# Design review: a minibinder for 5-hydroxyisourate hydrolase

The target is 5-hydroxyisourate hydrolase from Alphaproteobacteria.

Target sequence: MAETSKADGGRLTTHVLDTATGKPAAGLSIALYRLDGSARTHLKTVATNADGRCDAALLAGAEFRAGEYELVFAAGDYLRGQGTKLPEPAFLDSVPIRFGMAEAVHYHVPLLISPYGYSTYRGS

Starting binder sequence: SRSFRRLMRILAAGGDADLLDEVAREFRGDPDMYEMIEDAAVMMRVVAGSPEGVRNAIEYFQRDIEGYWDRMNQ

Folding the sequences together gives this model.
Amino acid sequence: MAETSKADGGRLTTHVLDTATGKPAAGLSIALYRLDGSARTHLKTVATNADGRCDAALLAGAEFRAGEYELVFAAGDYLRGQGTKLPEPAFLDSVPIRFGMAEAVHYHVPLLISPYGYSTYRGS
Amino acid sequence: SRSFRRLMRILAAGGDADLLDEVAREFRGDPDMYEMIEDAAVMMRVVAGSPEGVRNAIEYFQRDIEGYWDRMNQ
């Protein structure tokens, strides 16, 4: 069978890319929540680095737990910070993405964002 | 490597997303590289109607992927 790497175990990562410019979205705030039935527990809030990534995985090692999650991307604040004029209210301001992690493996959940559209997918 | 040189040629020639998907298969043994190439292919599809977006995305992914390759082969 395929050889297992040392990085086995659950890991959650993201990558935020600005499709209006074709560049990484640096300094974009991301909040991570865990969902348990109707409960929504805030786990952390981080900002993307110069590459549009987080300096550390959002969840890894002992922090990883299979379950349901939500990432909330502060896209409007990022776009305004770039000098983009947005209407009020902005069409896309807070972008929540809910997803499930069924196994302790790597989940990559990127966001491609512009003022009027976004895409997400499970990377791999 | 031969696969890496092909990847960089695809990016330099305009970042054709279908070709990026094709070359990504040569990196399935390196999950991080596979992930980076797949992200690039999706991005190239989304920015395809913007010459400035295409140019910027190619520049970014060239640096991003070369940076990763250099770290893994140092």
């Amino acid at each position: 069978m395929a050889e297992t790497s040392k990085a086995d175990g659950g890991r959650l990562t993201t990558h935020v890319l600005d499709t209006a410019t074709g560049k990484p979205a640096a300094g974009l705030s991301i909040a991570l929540y865990r969902l348990d039935g109707s409960a929504r527990t805030h786990l952390k809030t981080v900002a993307t680095n110069a590459d549009g990534r987080c300096d550390a995985a959002l969840l890894a090692g002992a922090e990883f737990r299979a379950g349901e999650y939500e990432l909330v991307f502060a896209a409007g604040d990022y776009l305004r910070g770039q000098g983009t004029k947005l209407p009020e209210p902005a069409f896309l301001d807070s972008v929540p993405i809910r997803f499930g992690m069924a196994e302790a493996v790597h989940y990559h959940v990127p966001l491609l964002i512009s003022p009027y559209g976004y895409s997400t997918y499970r990377g791999s | 490597s031969r696969s890496f040189r092909r990847l960089m040629r695809i990016l330099a020639a305009g970042g054709d997303a279908d070709l990026l998907d094709e070359v990504a298969r040569e990196f399935r043994g390196d999950p991080d590289m596979y992930e980076m190439i797949e992200d690039a292919a999706v991005m190239m599809r989304v920015v395809a109607g913007s010459p400035e977006g295409v140019r910027n995305a190619i520049e970014y992914f060239q640096r991003d992927i070369e940076g990763y390759w250099d770290r893994m082969n140092q």

All structures and binding outcomes here are computed predictions, not experimental measurements.

## 1. Tyrosine 60 to aspartate

Swapping the binder's tyrosine 60 to aspartate gives a large predicted loss against the starting sequence, which remains the working design. From helix 4, Tyr60 lies against target His15, Leu17 and Pro24 and hydrogen-bonds to His15 and the Asp51 backbone. Aspartate keeps only the Pro24 contact, probably because it is too short and polar to cover this patch. New salt bridges from binder Glu35 and Asp39 to target Arg53 do not compensate.

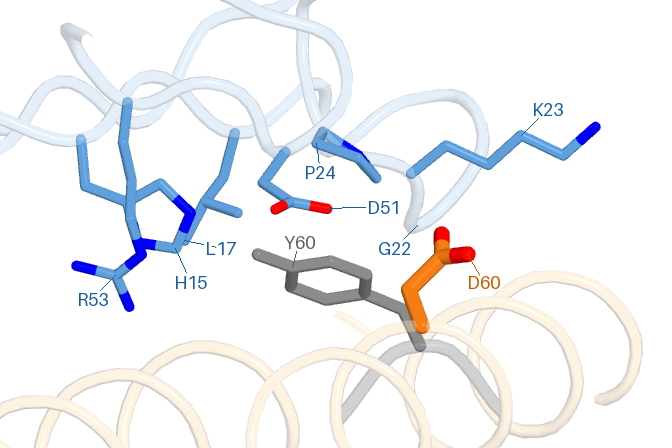
Tyrosine 60 (gray) to aspartate (orange), with target residues including His15, Leu17, Pro24 and Asp51 in blue. Throughout, dashed lines are the polar contacts of just the one model drawn; a bond that most other predictions lack is treated as absent in the text.

## 2. Phenylalanine 61 to methionine

Changing phenylalanine 61 to methionine brings a large predicted loss. The ring, on helix 4, rests against target Leu17, whereas methionine finds no lasting partner. Both side chains are hydrophobic, so the ring's flat, rigid shape is probably what counts.

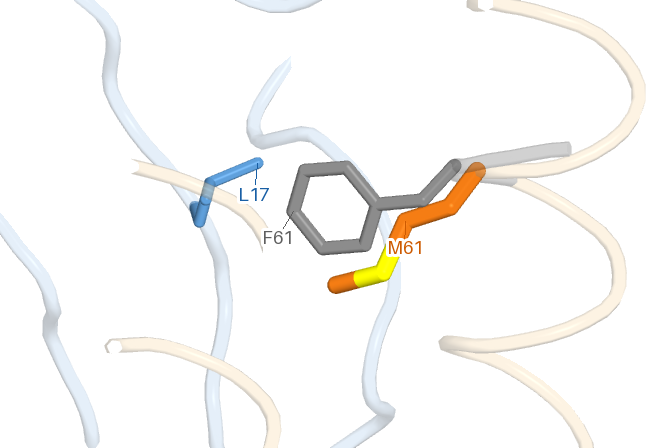
Phenylalanine 61 to methionine, beside target Leu17.

## 3. Aspartate 32 to glutamine

The swap of aspartate 32 to glutamine leaves predicted binding about the same and is not kept. It removes a salt bridge between helix 3 and target Arg11, and binder Val42 loses touch with target Leu112. Neither interaction appears essential.

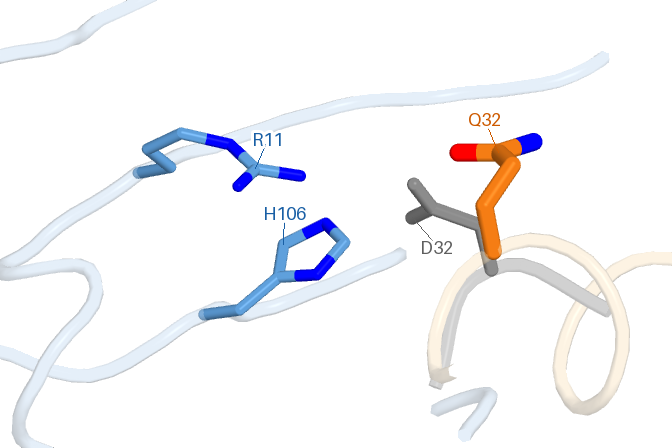
Aspartate 32 to glutamine, with target Arg11 and His106.

## 4. Tyrosine 60 to isoleucine

Tyrosine 60 to isoleucine produces a large predicted loss. The variant cannot be placed reliably on the target, so its contacts are unknown. Isoleucine is hydrophobic, but it presumably lacks the reach and flat face that suit target His15, and it has no hydroxyl for hydrogen bonding.

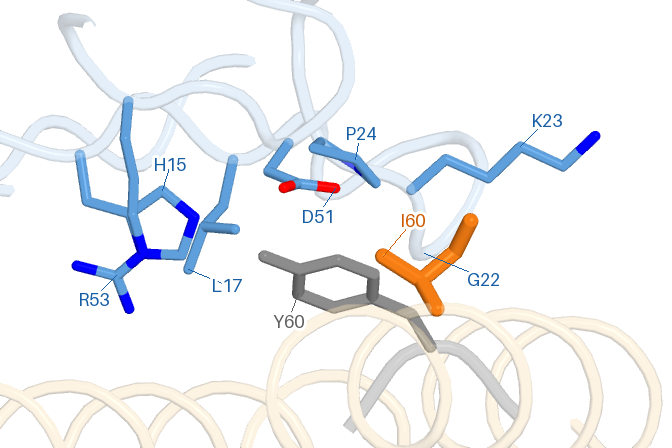
Tyrosine 60 to isoleucine, with target His15, Leu17, Pro24 and Asp51.

## 5. Asparagine 56 to arginine

A large predicted loss follows the swap of asparagine 56 to arginine. Asn56, on helix 4, hydrogen-bonds to the backbone of target Thr21 and sits against Gly22 and Lys23. With arginine, no dependable binding arrangement emerges. Such a close approach to the target backbone may accommodate a compact amide but not a long, charged chain.

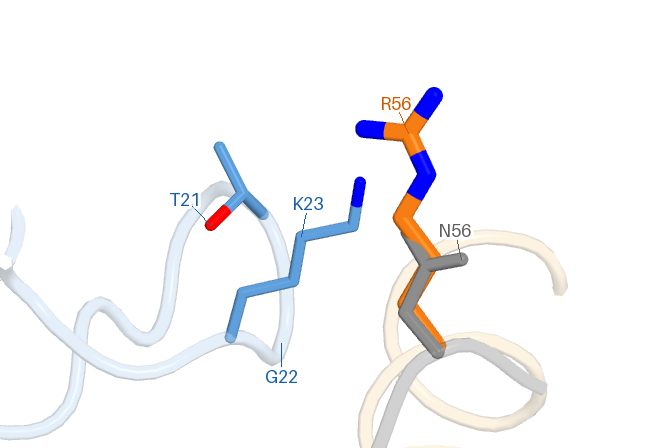
Asparagine 56 to arginine, with target Thr21, Gly22 and Lys23.

## 6. Glutamate 35 to arginine and tyrosine 60 to phenylalanine

This variant pairs glutamate 35 to arginine with tyrosine 60 to phenylalanine, and the result is a predicted loss. The binder docks differently. Position 35 trades its contact with target His108 for a hydrogen bond to Ser119. Phe60 still meets target His15 and Leu17, but lacks the tyrosine's hydrogen bonds and touches Pro110 and Leu112 instead of Pro24. The hydroxyl may help fix the binder's orientation, although the effects of the swaps cannot be separated.

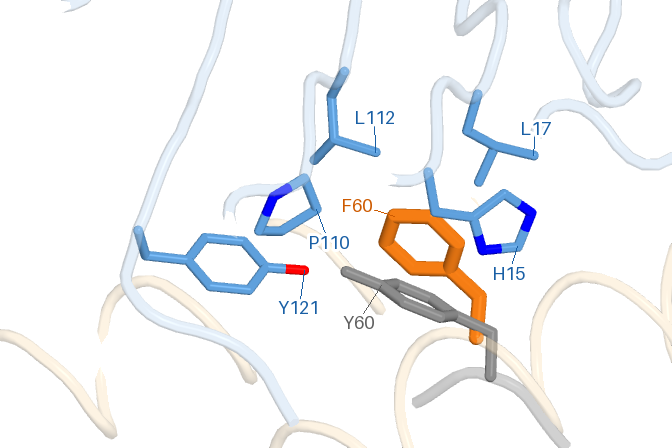
Tyrosine 60 to phenylalanine, with the old binder overlaid on the new pose near target His15, Leu17, Pro110 and Leu112.

## 7. Tyrosine 60 to arginine

With tyrosine 60 changed to arginine, the predicted loss is large. The binder's position on the target becomes uncertain. Arginine has length and hydrogen-bond donors, but a flexible cation seems a poor substitute for an aromatic ring against target His15, Leu17 and Pro24.

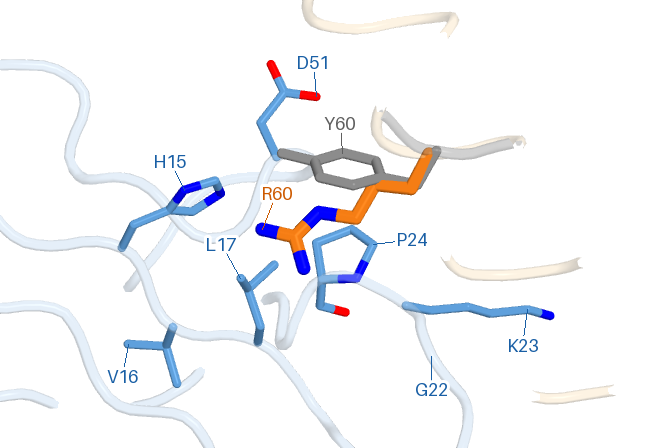
Tyrosine 60 to arginine, with the variant overlaid on the earlier pose near target His15, Leu17, Pro24 and Asp51.

## 8. Aspartate 64 to lysine

Swapping aspartate 64 to lysine results in a large predicted loss. Asp64, on helix 4, forms a salt bridge with target Arg53 while lying near the negatively charged Asp51. Lysine could in principle pair with that aspartate, yet the variant yields no trustworthy complex. The likely cost is turning attraction to Arg53 into repulsion.

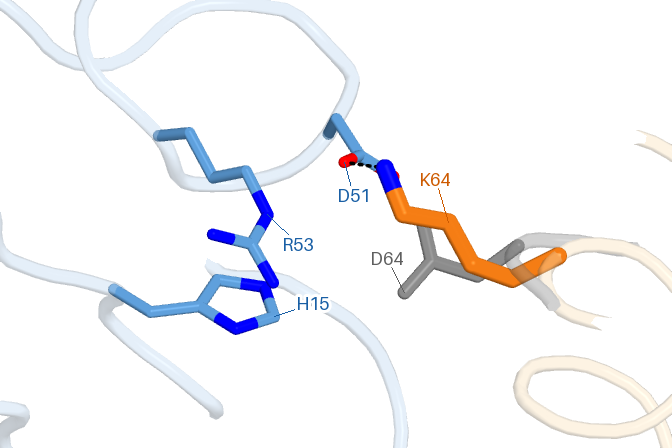
Aspartate 64 to lysine, with target His15, Asp51 and Arg53.

## 9. Methionine 36 to arginine

Methionine 36 to arginine gives a predicted gain, and this variant becomes the working design. Met36, on helix 3, only grazes target Arg53, while Arg36 lies against it despite their shared positive charge. Binder Glu35 also gains a salt bridge to Arg53, and binder Asp64 no longer sits close to target Asp51. Arginines can stack when nearby acids offset their charge, which may be the case here.

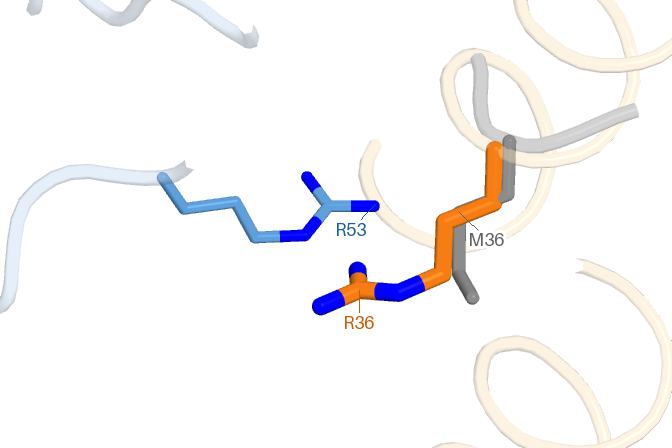
Methionine 36 to arginine, beside target Arg53.

## 10. Aspartate 64 to serine

Against the new working design, aspartate 64 to serine is a predicted loss. Serine gives up the salt bridge to target Arg53 and only brushes Asp51. Added contacts elsewhere, including a hydrogen bond from binder Tyr60 to target Asp51, do not make up for it. Together with the lysine variant, this suggests that removing the negative charge hurts and reversing it hurts more.

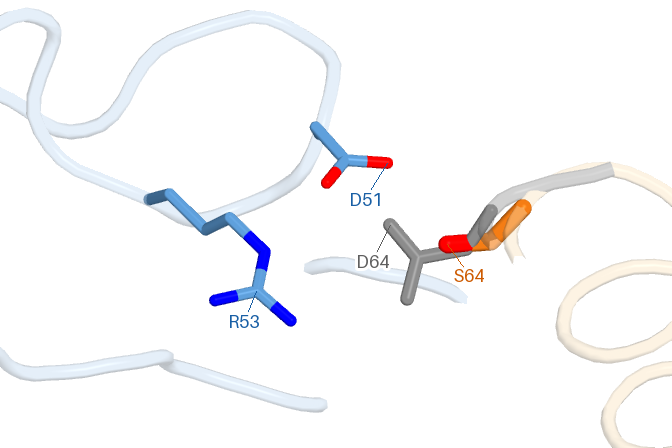
Aspartate 64 to serine, with target Asp51 and Arg53.

## 11. Glutamate 35 to aspartate

Shortening glutamate 35 to aspartate yields a predicted gain and is carried forward. Both acids hydrogen-bond to target His106 and rest against His108. Aspartate drops the salt bridge to target Arg53 but bonds to the side chain and backbone of Ser124, while binder Pro31 and Tyr34 settle against target His106 and Ser124, respectively. Helix 3 may seat more comfortably in this particular sequence, though no single new contact can be credited.

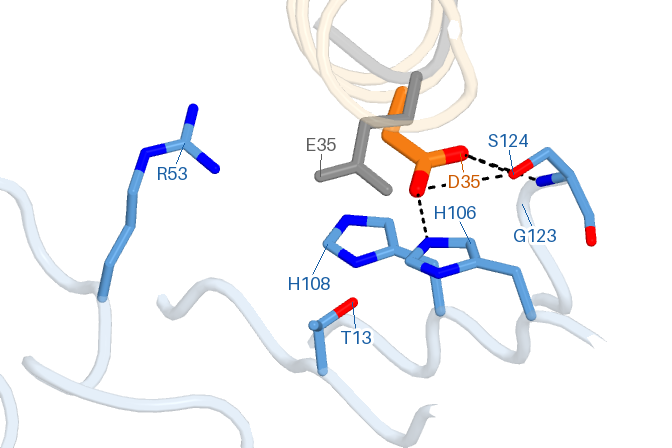
Glutamate 35 to aspartate, with target Arg53, His106, His108 and Ser124.

## 12. Proline 31 to tyrosine

Predicted binding holds steady when proline 31 is changed to tyrosine, so the working design keeps proline. Either residue leans on target His106 from the start of helix 3. The larger ring finds no additional partner, which may be why it adds nothing.

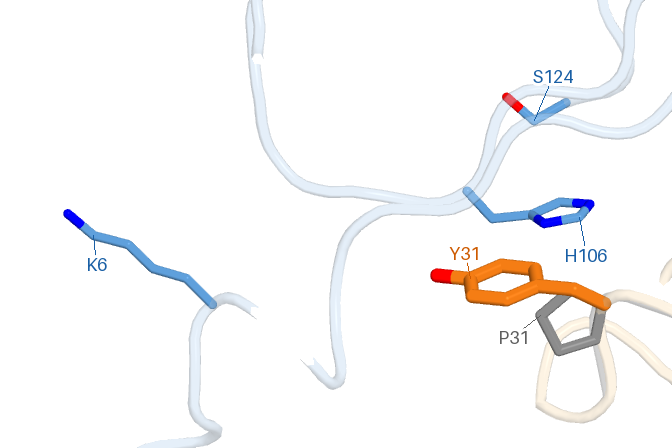
Proline 31 to tyrosine, with target Lys6, His106 and Ser124.

## 13. Glycine 29 to aspartate

Glycine 29 to aspartate makes no appreciable difference to the prediction and is not adopted. This position lies in a binder loop, and neither residue maintains contact with the target. The added charge seems to fall outside the interface.

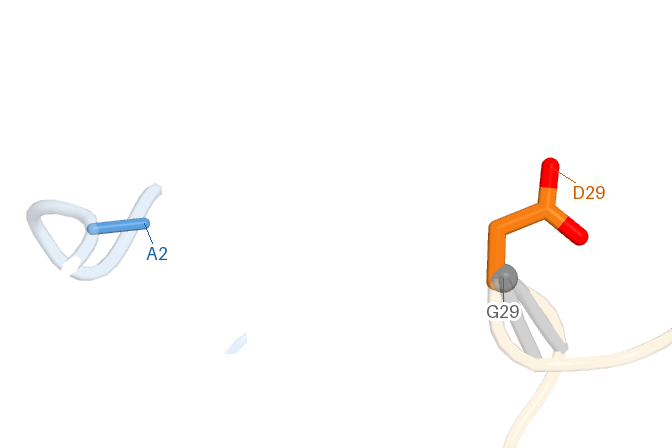
Glycine 29 to aspartate, with target Ala2.

## 14. Tyrosine 34 to lysine

Changing tyrosine 34 to lysine is predicted to be neutral, and tyrosine stays. Lysine preserves the contact with target Ser124 and adds hydrogen bonds to it. Binder Glu38 also bonds to that serine, while binder Asp35 lets go. The target's terminal residue appears able to exchange polar partners with little net effect.

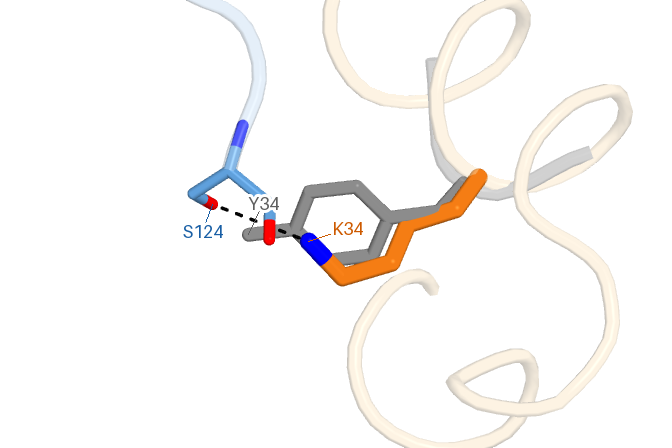
Tyrosine 34 to lysine, beside target Ser124.

## 15. Glycine 29 to isoleucine

The swap of glycine 29 to isoleucine brings neither a predicted gain nor a loss, and is set aside. Where glycine has no partner, isoleucine just skims target Thr4, probably burying too little surface to matter.

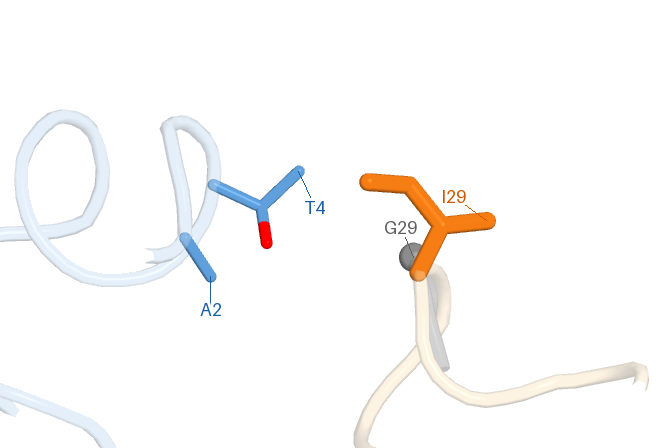
Glycine 29 to isoleucine, with target Ala2 and Thr4.

## 16. Aspartate 35 to serine and valine 42 to lysine

Together, aspartate 35 to serine and valine 42 to lysine leave the prediction essentially unchanged, and neither is kept. Ser35 stays against target His108 but loses the hydrogen bonds to His106 and Ser124. Lys42 retains valine's contact with target Tyr121, while both it and binder Val46 lose touch with target Leu112. The contacts do not explain why these losses are tolerated.

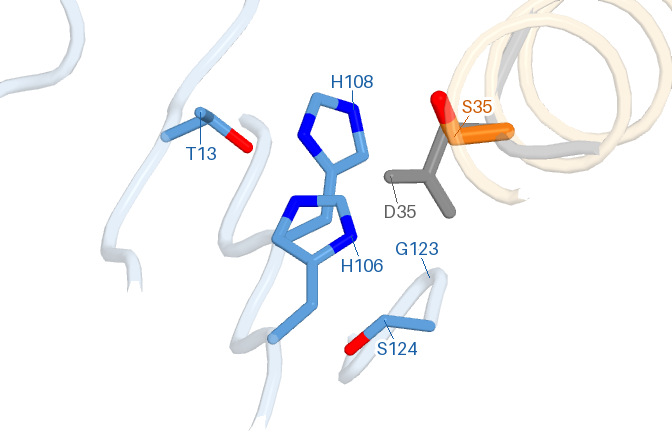
Aspartate 35 to serine, with target His106, His108 and Ser124.

## 17. Valine 42 to alanine and glycine 53 to lysine

Combining valine 42 to alanine with glycine 53 to lysine produces a predicted gain, and both enter the working design. Ala42 still touches target Tyr121 but no longer reaches Leu112. On helix 4, Gly53 scarcely meets target Thr21 and Gly22, whereas Lys53 lies along Ala20 and Thr21 in the target's loop. Lysine may help by covering that loop, and both new residues favor helices more than those they replace. Neither swap is tested alone, so the credit belongs to the pair.

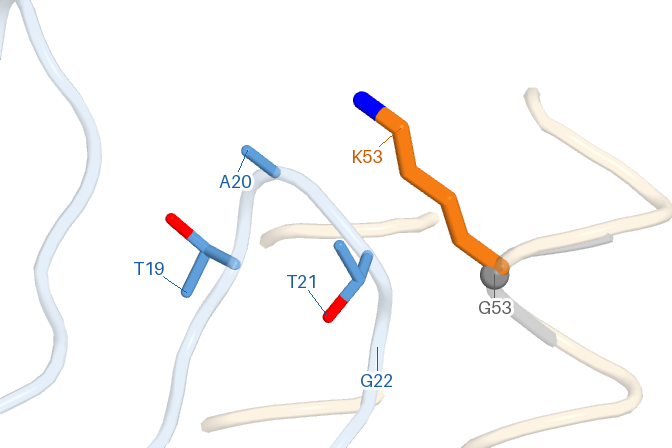
Glycine 53 to lysine, with target Thr19, Ala20, Thr21 and Gly22.

## 18. Proline 31 to glutamine

Proline 31 to glutamine comes out level with the working design in predicted binding and is not retained. Glutamine rests against target His106, as proline and tyrosine do. This contact seems to depend little on side-chain chemistry.

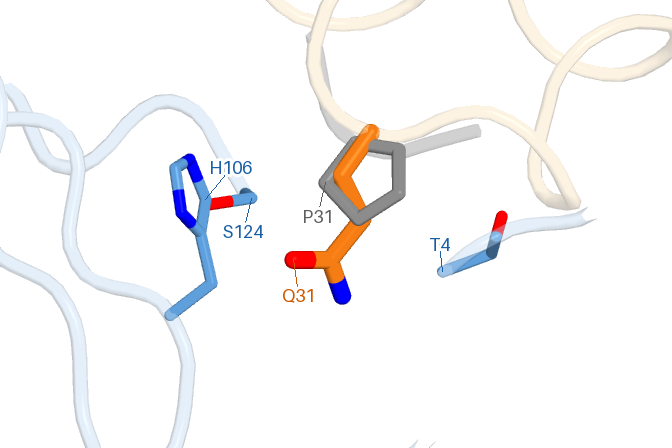
Proline 31 to glutamine, with target Thr4, His106 and Ser124.

## 19. Aspartate 35 to glutamate

Returning aspartate 35 to glutamate causes no clear predicted change, so aspartate remains. Glutamate gives up the bonds to target Ser124, but hydrogen-bonds to Thr13, His106 and His108 and restores the salt bridge with Arg53. Binder Phe61 meanwhile loses contact with target His15. These exchanges may cancel, and aspartate's earlier advantage appears to depend on the surrounding sequence.

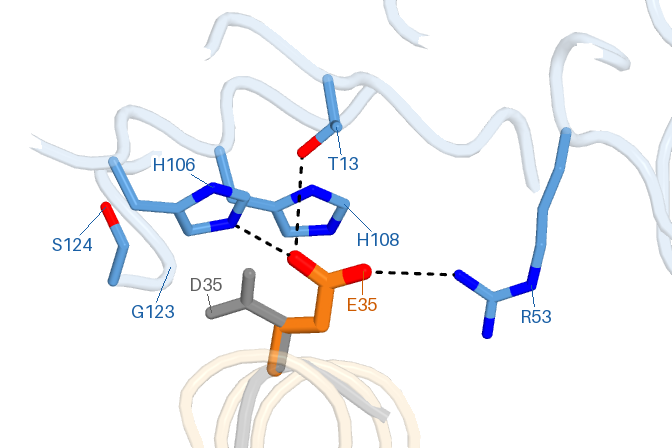
Aspartate 35 to glutamate, with target Thr13, Arg53, His106, His108 and Ser124.

## The resulting design

The best design overall is variant 17, a large predicted gain over the start, with a confidently modelled interface. It carries methionine 36 to arginine, glutamate 35 to aspartate, valine 42 to alanine and glycine 53 to lysine.

Final binder sequence: SRSFRRLMRILAAGGDADLLDEVAREFRGDPDMYDRIEDAAAMMRVVAGSPEKVRNAIEYFQRDIEGYWDRMNQ

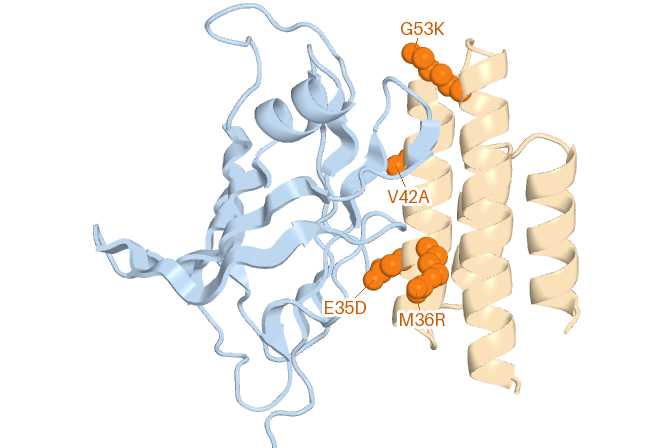
The whole final complex, with the target in pale blue, the binder in pale orange and side chains that differ from the start as orange spheres.

## What this target wants from a binder

The predictions favor keeping the core of helix 4 intact. Binder position 60 does best with tyrosine, whose ring and hydroxyl engage the patch around target His15, Pro24 and Asp51. Position 61 favors phenylalanine against target Leu17, position 56 a compact amide at the backbone of target Thr21, and position 64 an acid facing target Arg53. Binder Met43, Val46 and Ala57 also meet the target between Leu17 and Gly22, and binder Asp39 hydrogen-bonds to target His15, His108 and Tyr121, but no variant tests their importance.

The predicted gains lie around this core. They favor arginine at binder position 36 with acids nearby, and alanine at 42 together with lysine at 53. At position 35, aspartate is at least as good as glutamate. Positions 29, 31, 32 and 34 tolerate the swaps tried without benefiting from them.

The predictions argue against nonaromatic replacements at binder positions 60 and 61, arginine at 56, and removing or reversing the charge at 64. They also disfavor arginine at 35 combined with phenylalanine at 60. Extra hydrogen bonds at the edge of the site are not expected to make up for a weakened core.